# Fitting a nanobody to a STAS/SEC14 domain

How does a binder cover greasy side chains without stranding the polar groups among them? That is the problem at this site on a STAS/SEC14 domain-containing protein from Hymenobacteraceae, where aromatic and aliphatic residues mingle with amides and acids. Every structure and binding effect here is computed, not measured.

Target: MEQQVRLKKVFGDVFFTATRINNGSILYAQWFGVQSVETVKEGGYKMLDMIKEQPCAKLLNCNRNVVGSWDMALDWAESTWTPLMKEAGLRYLAQVLPSSFYATLTIESLIQHIGNDLEIRIFEDNEEAEAWLLSVGK

Starting nanobody: QVQLVEYGGGSVQAGGYLRLSCVASGSISRFNILGWYRQAPGKERELVASITNGGGTNYADSVKGRFTISRDNAKNTVYLQMNSLKPEDTAVYYCAALFLLPMASIYWGQGTQVTVSS

Backbone model:
Amino acid sequence: MEQQVRLKKVFGDVFFTATRINNGSILYAQWFGVQSVETVKEGGYKMLDMIKEQPCAKLLNCNRNVVGSWDMALDWAESTWTPLMKEAGLRYLAQVLPSSFYATLTIESLIQHIGNDLEIRIFEDNEEAEAWLLSVGK
Amino acid sequence: QVQLVEYGGGSVQAGGYLRLSCVASGSISRFNILGWYRQAPGKERELVASITNGGGTNYADSVKGRFTISRDNAKNTVYLQMNSLKPEDTAVYYCAALFLLPMASIYWGQGTQVTVSS
């Protein structure tokens, strides 16, 4: 199918992977370990490049193995990454969260909209996230 | 940097009221979910109330009808109005903010003590 992209820190630790699944209709991204402004931007721009190379409206973004926060990249994510991803055609985003994050969140299903053209949902596991992405849009 | 600071904690008798505020260092409209959590001694941190950037709210069953979460984007502040307080509401209350893009992250305030005496 598609080859997996792997991004590594200086000493070889993989911090991000991405591949196209379901015949290229879903971009599947995973994040690992502690993140920095640099690693978040590098992974974010890689996602953008992959969607620009082969358009994909659906992102499955797995955070199960992320440690800590990345608040230093928040302004960039809001002002740069999100608009560029929407412009490139992203419409549906499934966020898979660590179990500790999910236990902290509300019981109700969380659906967020960014403008009229990007829908975000939160999931505890990848199987549920993928099922939702297969049920929406095209 | 995301910074959240809680205000309005204190001591009150049962049946009383308090209003907590959480002031953010930047625009709160950027966060997908804002919330109040609490942790009593010897217990795990639990959700009290949350509000989405679209205005949807959610409440723990134990506070429904007594507590109200609201937000004022112009003041970068989220509020928790706590009415009909009970001794069981005694806890440290934490403001939390969730940003979902590109990765999910949750940010915490330092907490404010609420003590309800019988």

Numbering runs sequentially along each chain, not by an antibody scheme. Edits are always to the binder, and each design is compared with the parent, the best so far.

## 1. Edits in CDR1 and CDR3

Would the nanobody fare worse or better against the target with R30→Y, L98→R and Y107→F?

Prediction: Far worse.

No reliable pose emerges. In the parent, R30 forms salt bridges with target D75 and E78, L98 rests against target F101 and L105, and Y107 hydrogen-bonds to the target D71 backbone. Lost polar bonds or a charge amid hydrophobic residues could be responsible.

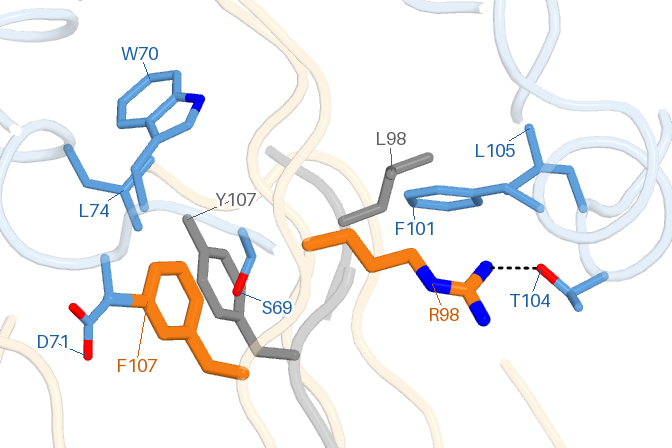
Y107→F and L98→R near target D71, F101 and L105, with old side chains gray, new ones orange and target residues blue. Here and below, any dashes link polar atoms that lie close in one sampled model; only those that persist from model to model count as bonds in the text.

## 2. Edits in CDR2 and CDR3

Do T57→D and P102→G yield a better or a worse binder?

Prediction: Neither; it stays comparable.

Position 57 has no stable contact either way. Glycine gives up proline's packing against target V40, W70 and W81 but keeps the backbone hydrogen bonds to target N61 and Q95, which may explain the tolerance.

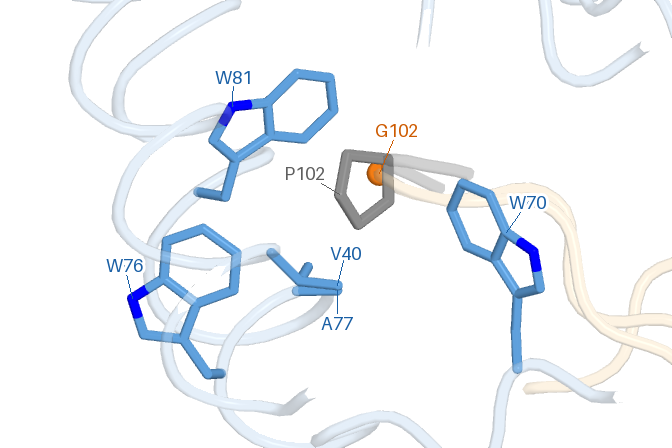
P102→G near target V40, W70 and W81.

## 3. Edits in CDR2 and CDR3

What happens to affinity with G56→S, L101→D and A104→P?

Prediction: It falls sharply.

The complex cannot be modelled confidently. G56 has no lasting contact to lose, but aspartate replaces a leucine nestled among target W81, L93, I114 and I120. Proline also lacks a backbone NH, threatening A104's hydrogen bond to target N63.

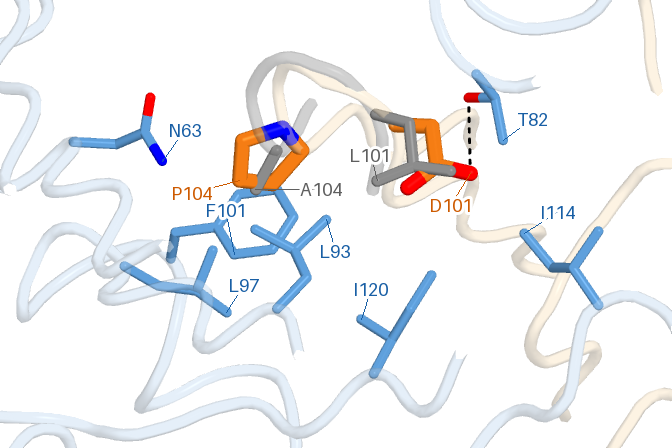
L101→D and A104→P near target N63, L93, I114 and I120.

## 4. Edits in CDR1 and CDR2

What do N32→Q and N53→T do to the strength of the complex?

Prediction: Nothing notable.

The longer Q32 keeps target Q112 and reaches I114, while position 53 still only grazes Q112. These polar swaps seem too peripheral to matter.

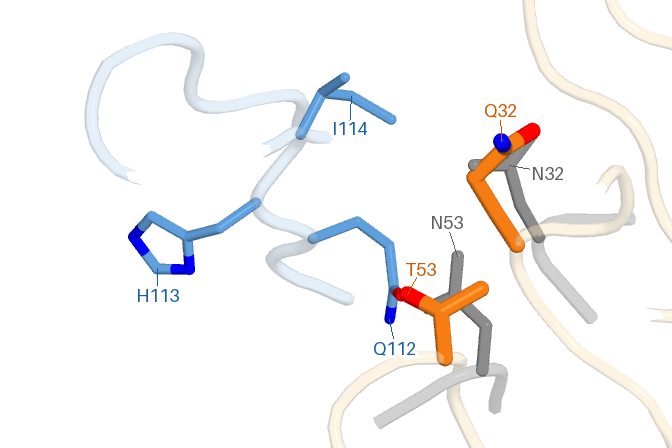
N32→Q and N53→T beside target Q112 and I114.

## 5. Edits in CDR2 and CDR3

Do N53→E and A104→G help, hurt or leave things unchanged?

Prediction: They hurt.

E53 merely brushes target Q112 and H113. Glycine loses A104's firm contact with target L97 and its backbone bond to target N63, perhaps because the loop loosens.

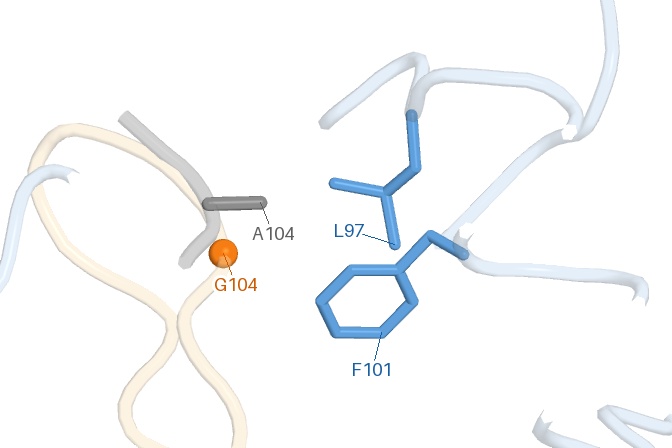
A104→G beside target L97 and F101.

## 6. Edits in CDR2 and CDR3

Would binding be better or worse with N58→Y, L100→F and P102→R?

Prediction: Much worse.

There is no trustworthy pose. N58 only skims target T106, but phenylalanine adds bulk where L100 meets target I122, and arginine brings charge to P102's hydrophobic pocket. Either could be disruptive.

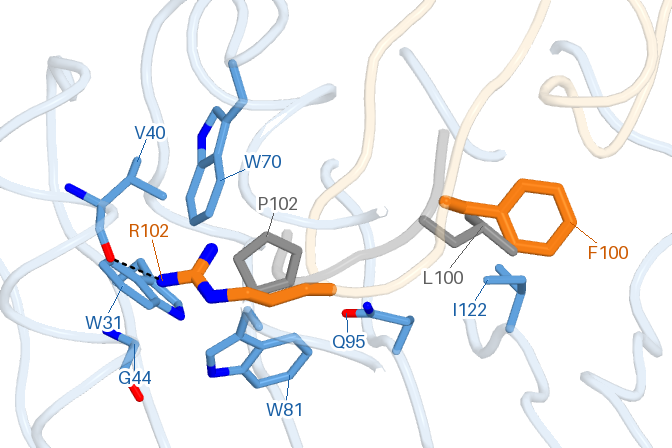
P102→R and L100→F near target V40, W81 and I122.

## 7. Edits in CDR2 and CDR3

Is the binder better or worse after N58→R and P102→V?

Prediction: Better.

R58 turns a glancing contact into a hydrogen bond with target S109. V102 keeps target V40 and W81 and adds W31, W76 and A77, though it loses W70 and the Q95 bond. Either edit may drive the gain, and both enter the parent.

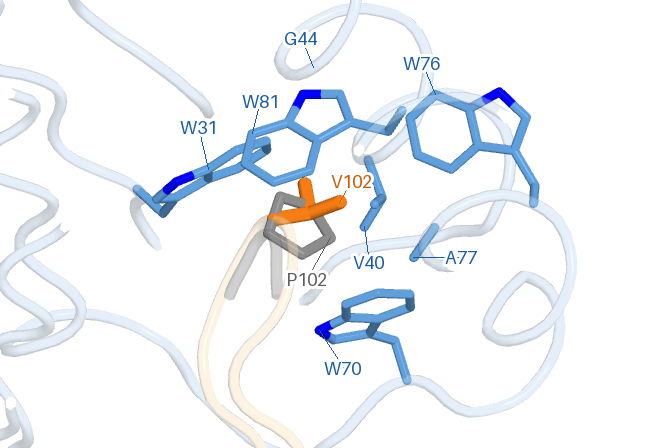
P102→V among target W31, V40, W76, A77 and W81.

## 8. Edits in CDR1 and CDR3

How does affinity respond to N32→Y, V102→Q and A104→W?

Prediction: It falls.

Y32 loses the parent's hydrogen bond to target Q112. Q102 bonds to the target V40 backbone but places an amide in greasy surroundings. W104 spreads across target L97, P98 and F101, yet forfeits the N63 bond.

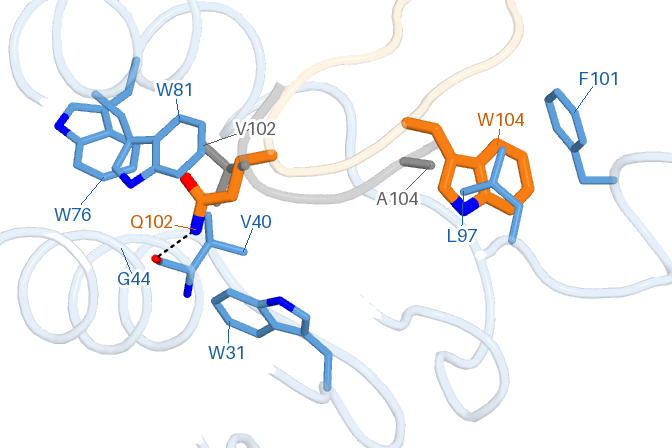
V102→Q and A104→W near target V40, W81, L97 and F101.

## 9. Edits in CDR1, CDR2 and CDR3

What do N32→G, G54→D and L98→A do to the complex?

Prediction: They strengthen it greatly.

G32 surrenders the bond to target Q112, A98 gives up close packing on target L105 and I122, and D54 just reaches target I111 and H113. These contacts do not explain the gain. Smaller residues may let the loops settle: L100 now meets target L110, and R58 bonds to the target T106 backbone. All three edits carry forward.

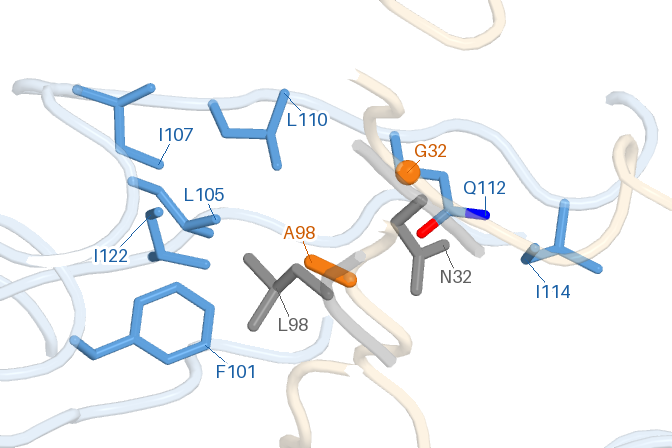
L98→A and N32→G near target L105, Q112 and I122.

## 10. Edits in CDR2 and CDR3

Are R58→T, F99→G and L100→A helpful, harmful or neutral?

Prediction: Very harmful.

T58 drops the bond to target T106. G99 abandons target L74 and A77, while A100 keeps its backbone bond to target Q95 but leaves L110 and I122. Here, trimming probably removes useful hydrophobic cover.

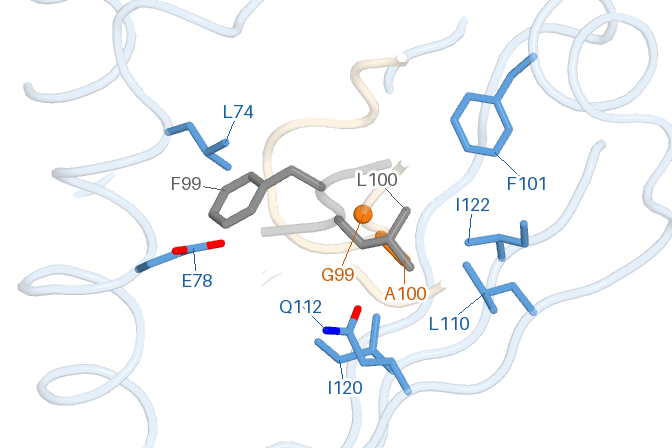
L100→A and F99→G near target L74, L110 and I122.

## 11. Edits in CDR3

Would F99→Y and A104→P improve or worsen binding?

Prediction: They worsen it.

Y99 gains a hydrogen bond to the target L74 backbone but loses its packing on A77. P104 still touches target L97, but the N63 bond disappears, as it does with glycine and tryptophan.

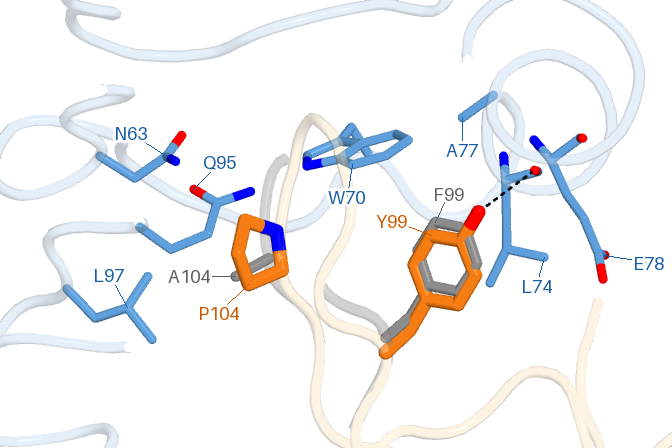
A104→P and F99→Y near target N63, L74, A77 and L97.

## 12. Edits in CDR2 and CDR3

Do N53→G, L101→I and V102→L make a better or a worse binder?

Prediction: A better one.

G53 sheds only faint contacts. Where the parent's L101 sits loosely, isoleucine packs against target W81, I114 and I120. L102 adds target V40 and M47, plus backbone bonds to N63 and Q95. A snugger fit is the likely reason, and all three edits join the parent.

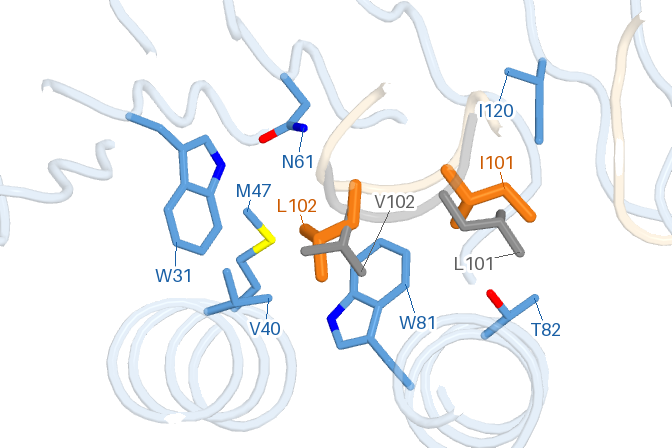
V102→L and L101→I among target V40, M47, W81 and I120.

## 13. Edits in CDR2 and CDR3

Where does affinity go with R58→Y and I101→H?

Prediction: Steeply down.

Y58 loses the bond to target T106. H101 hydrogen-bonds to target T82 but leaves W81 and I120, and neighbouring L100 loses its bond to target Q95. The new polar contacts apparently cannot compensate.

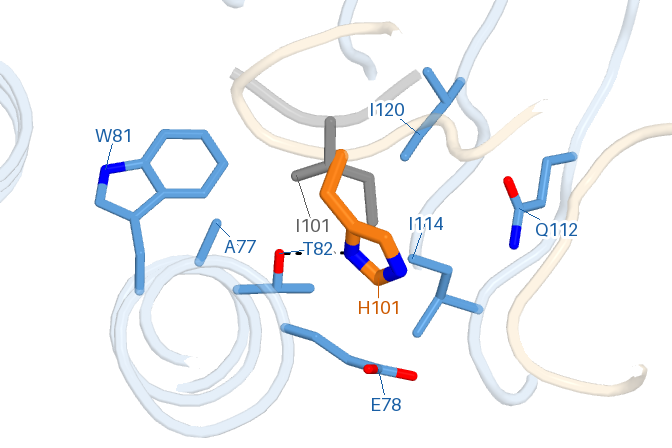
I101→H near target W81, T82 and I120.

## 14. Edits in CDR2 and CDR3

How do R58→L and M103→Y affect the complex?

Prediction: They weaken it.

L58 cannot make arginine's bond to target T106. Flexible M103 fits among target W31, Q35, V40, N63, V66 and W70. The rigid tyrosine keeps only W70 of these and turns toward A73 and L74, while binder L102 and A104 lose their bonds to target N63.

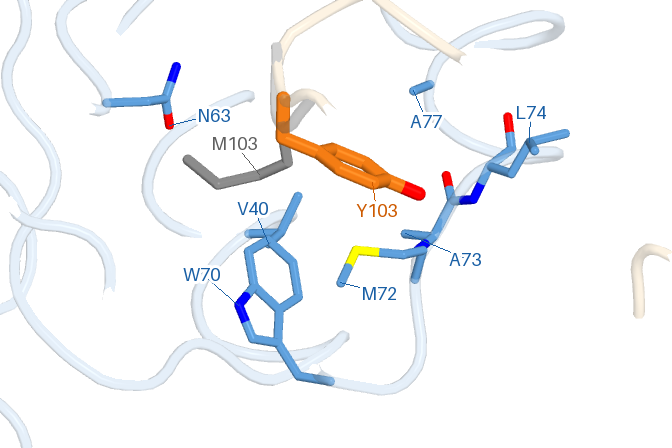
M103→Y near target V40, N63, W70 and L74.

## 15. Edits in CDR3

Do I106→R and Y107→F help, hurt or make no difference?

Prediction: They hurt.

R106 hydrogen-bonds to target T104 but loses contact with target L105, as does the binder's framework residue Y37. F107 retains tyrosine's contacts with target D71 and L74, so arginine is the likelier cause, though it is not tested alone.

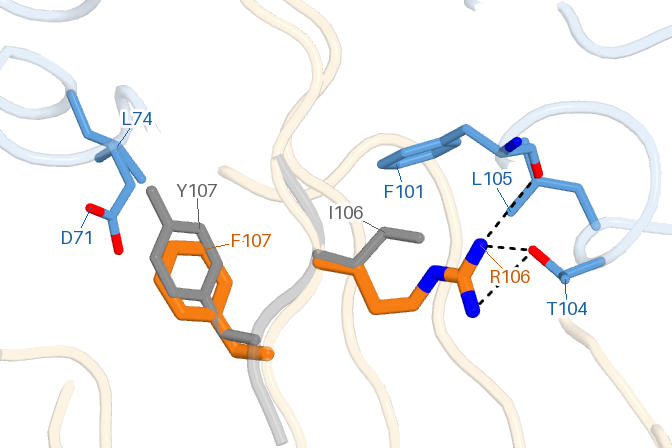
I106→R and Y107→F near target D71, L74, T104 and L105.

## What this target wants

Design 12 is the best overall, with a confidently modelled interface and far better predicted binding than the start. It carries N32→G, N53→G, G54→D, N58→R, L98→A, L101→I and P102→L.

Final nanobody: QVQLVEYGGGSVQAGGYLRLSCVASGSISRFGILGWYRQAPGKERELVASITGDGGTRYADSVKGRFTISRDNAKNTVYLQMNSLKPEDTAVYYCAAAFLILMASIYWGQGTQVTVSS

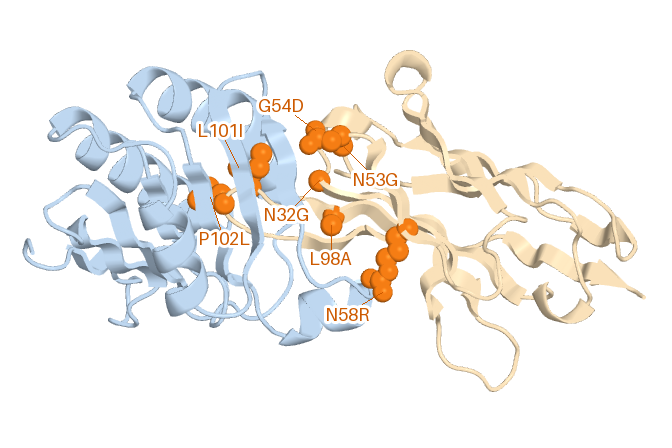
The whole final complex, with the target pale blue, the binder pale orange and side chains that differ from the start as orange spheres.

The predictions favor a hydrophobic CDR3 whose backbone bonds to target N61, N63 and Q95. Binder F99 and L100 cover target L74 and L110, aliphatic I101 and L102 meet target W81, flexible M103 lies against target W31 and W70, small A104 preserves the N63 bond, and I106 covers target L105. Around this core, they favor small residues at binder positions 32 and 98, R58 bonding to target T106, and R30 pairing with target D75 and E78.

Because the edits come in groups, these preferences are inferences. The predictions argue against charged or polar side chains at binder positions 101, 102 and 106, stripping back 99 and 100, and a ring at 103 or 104. A new hydrogen bond seldom seems worth the hydrophobic packing it displaces.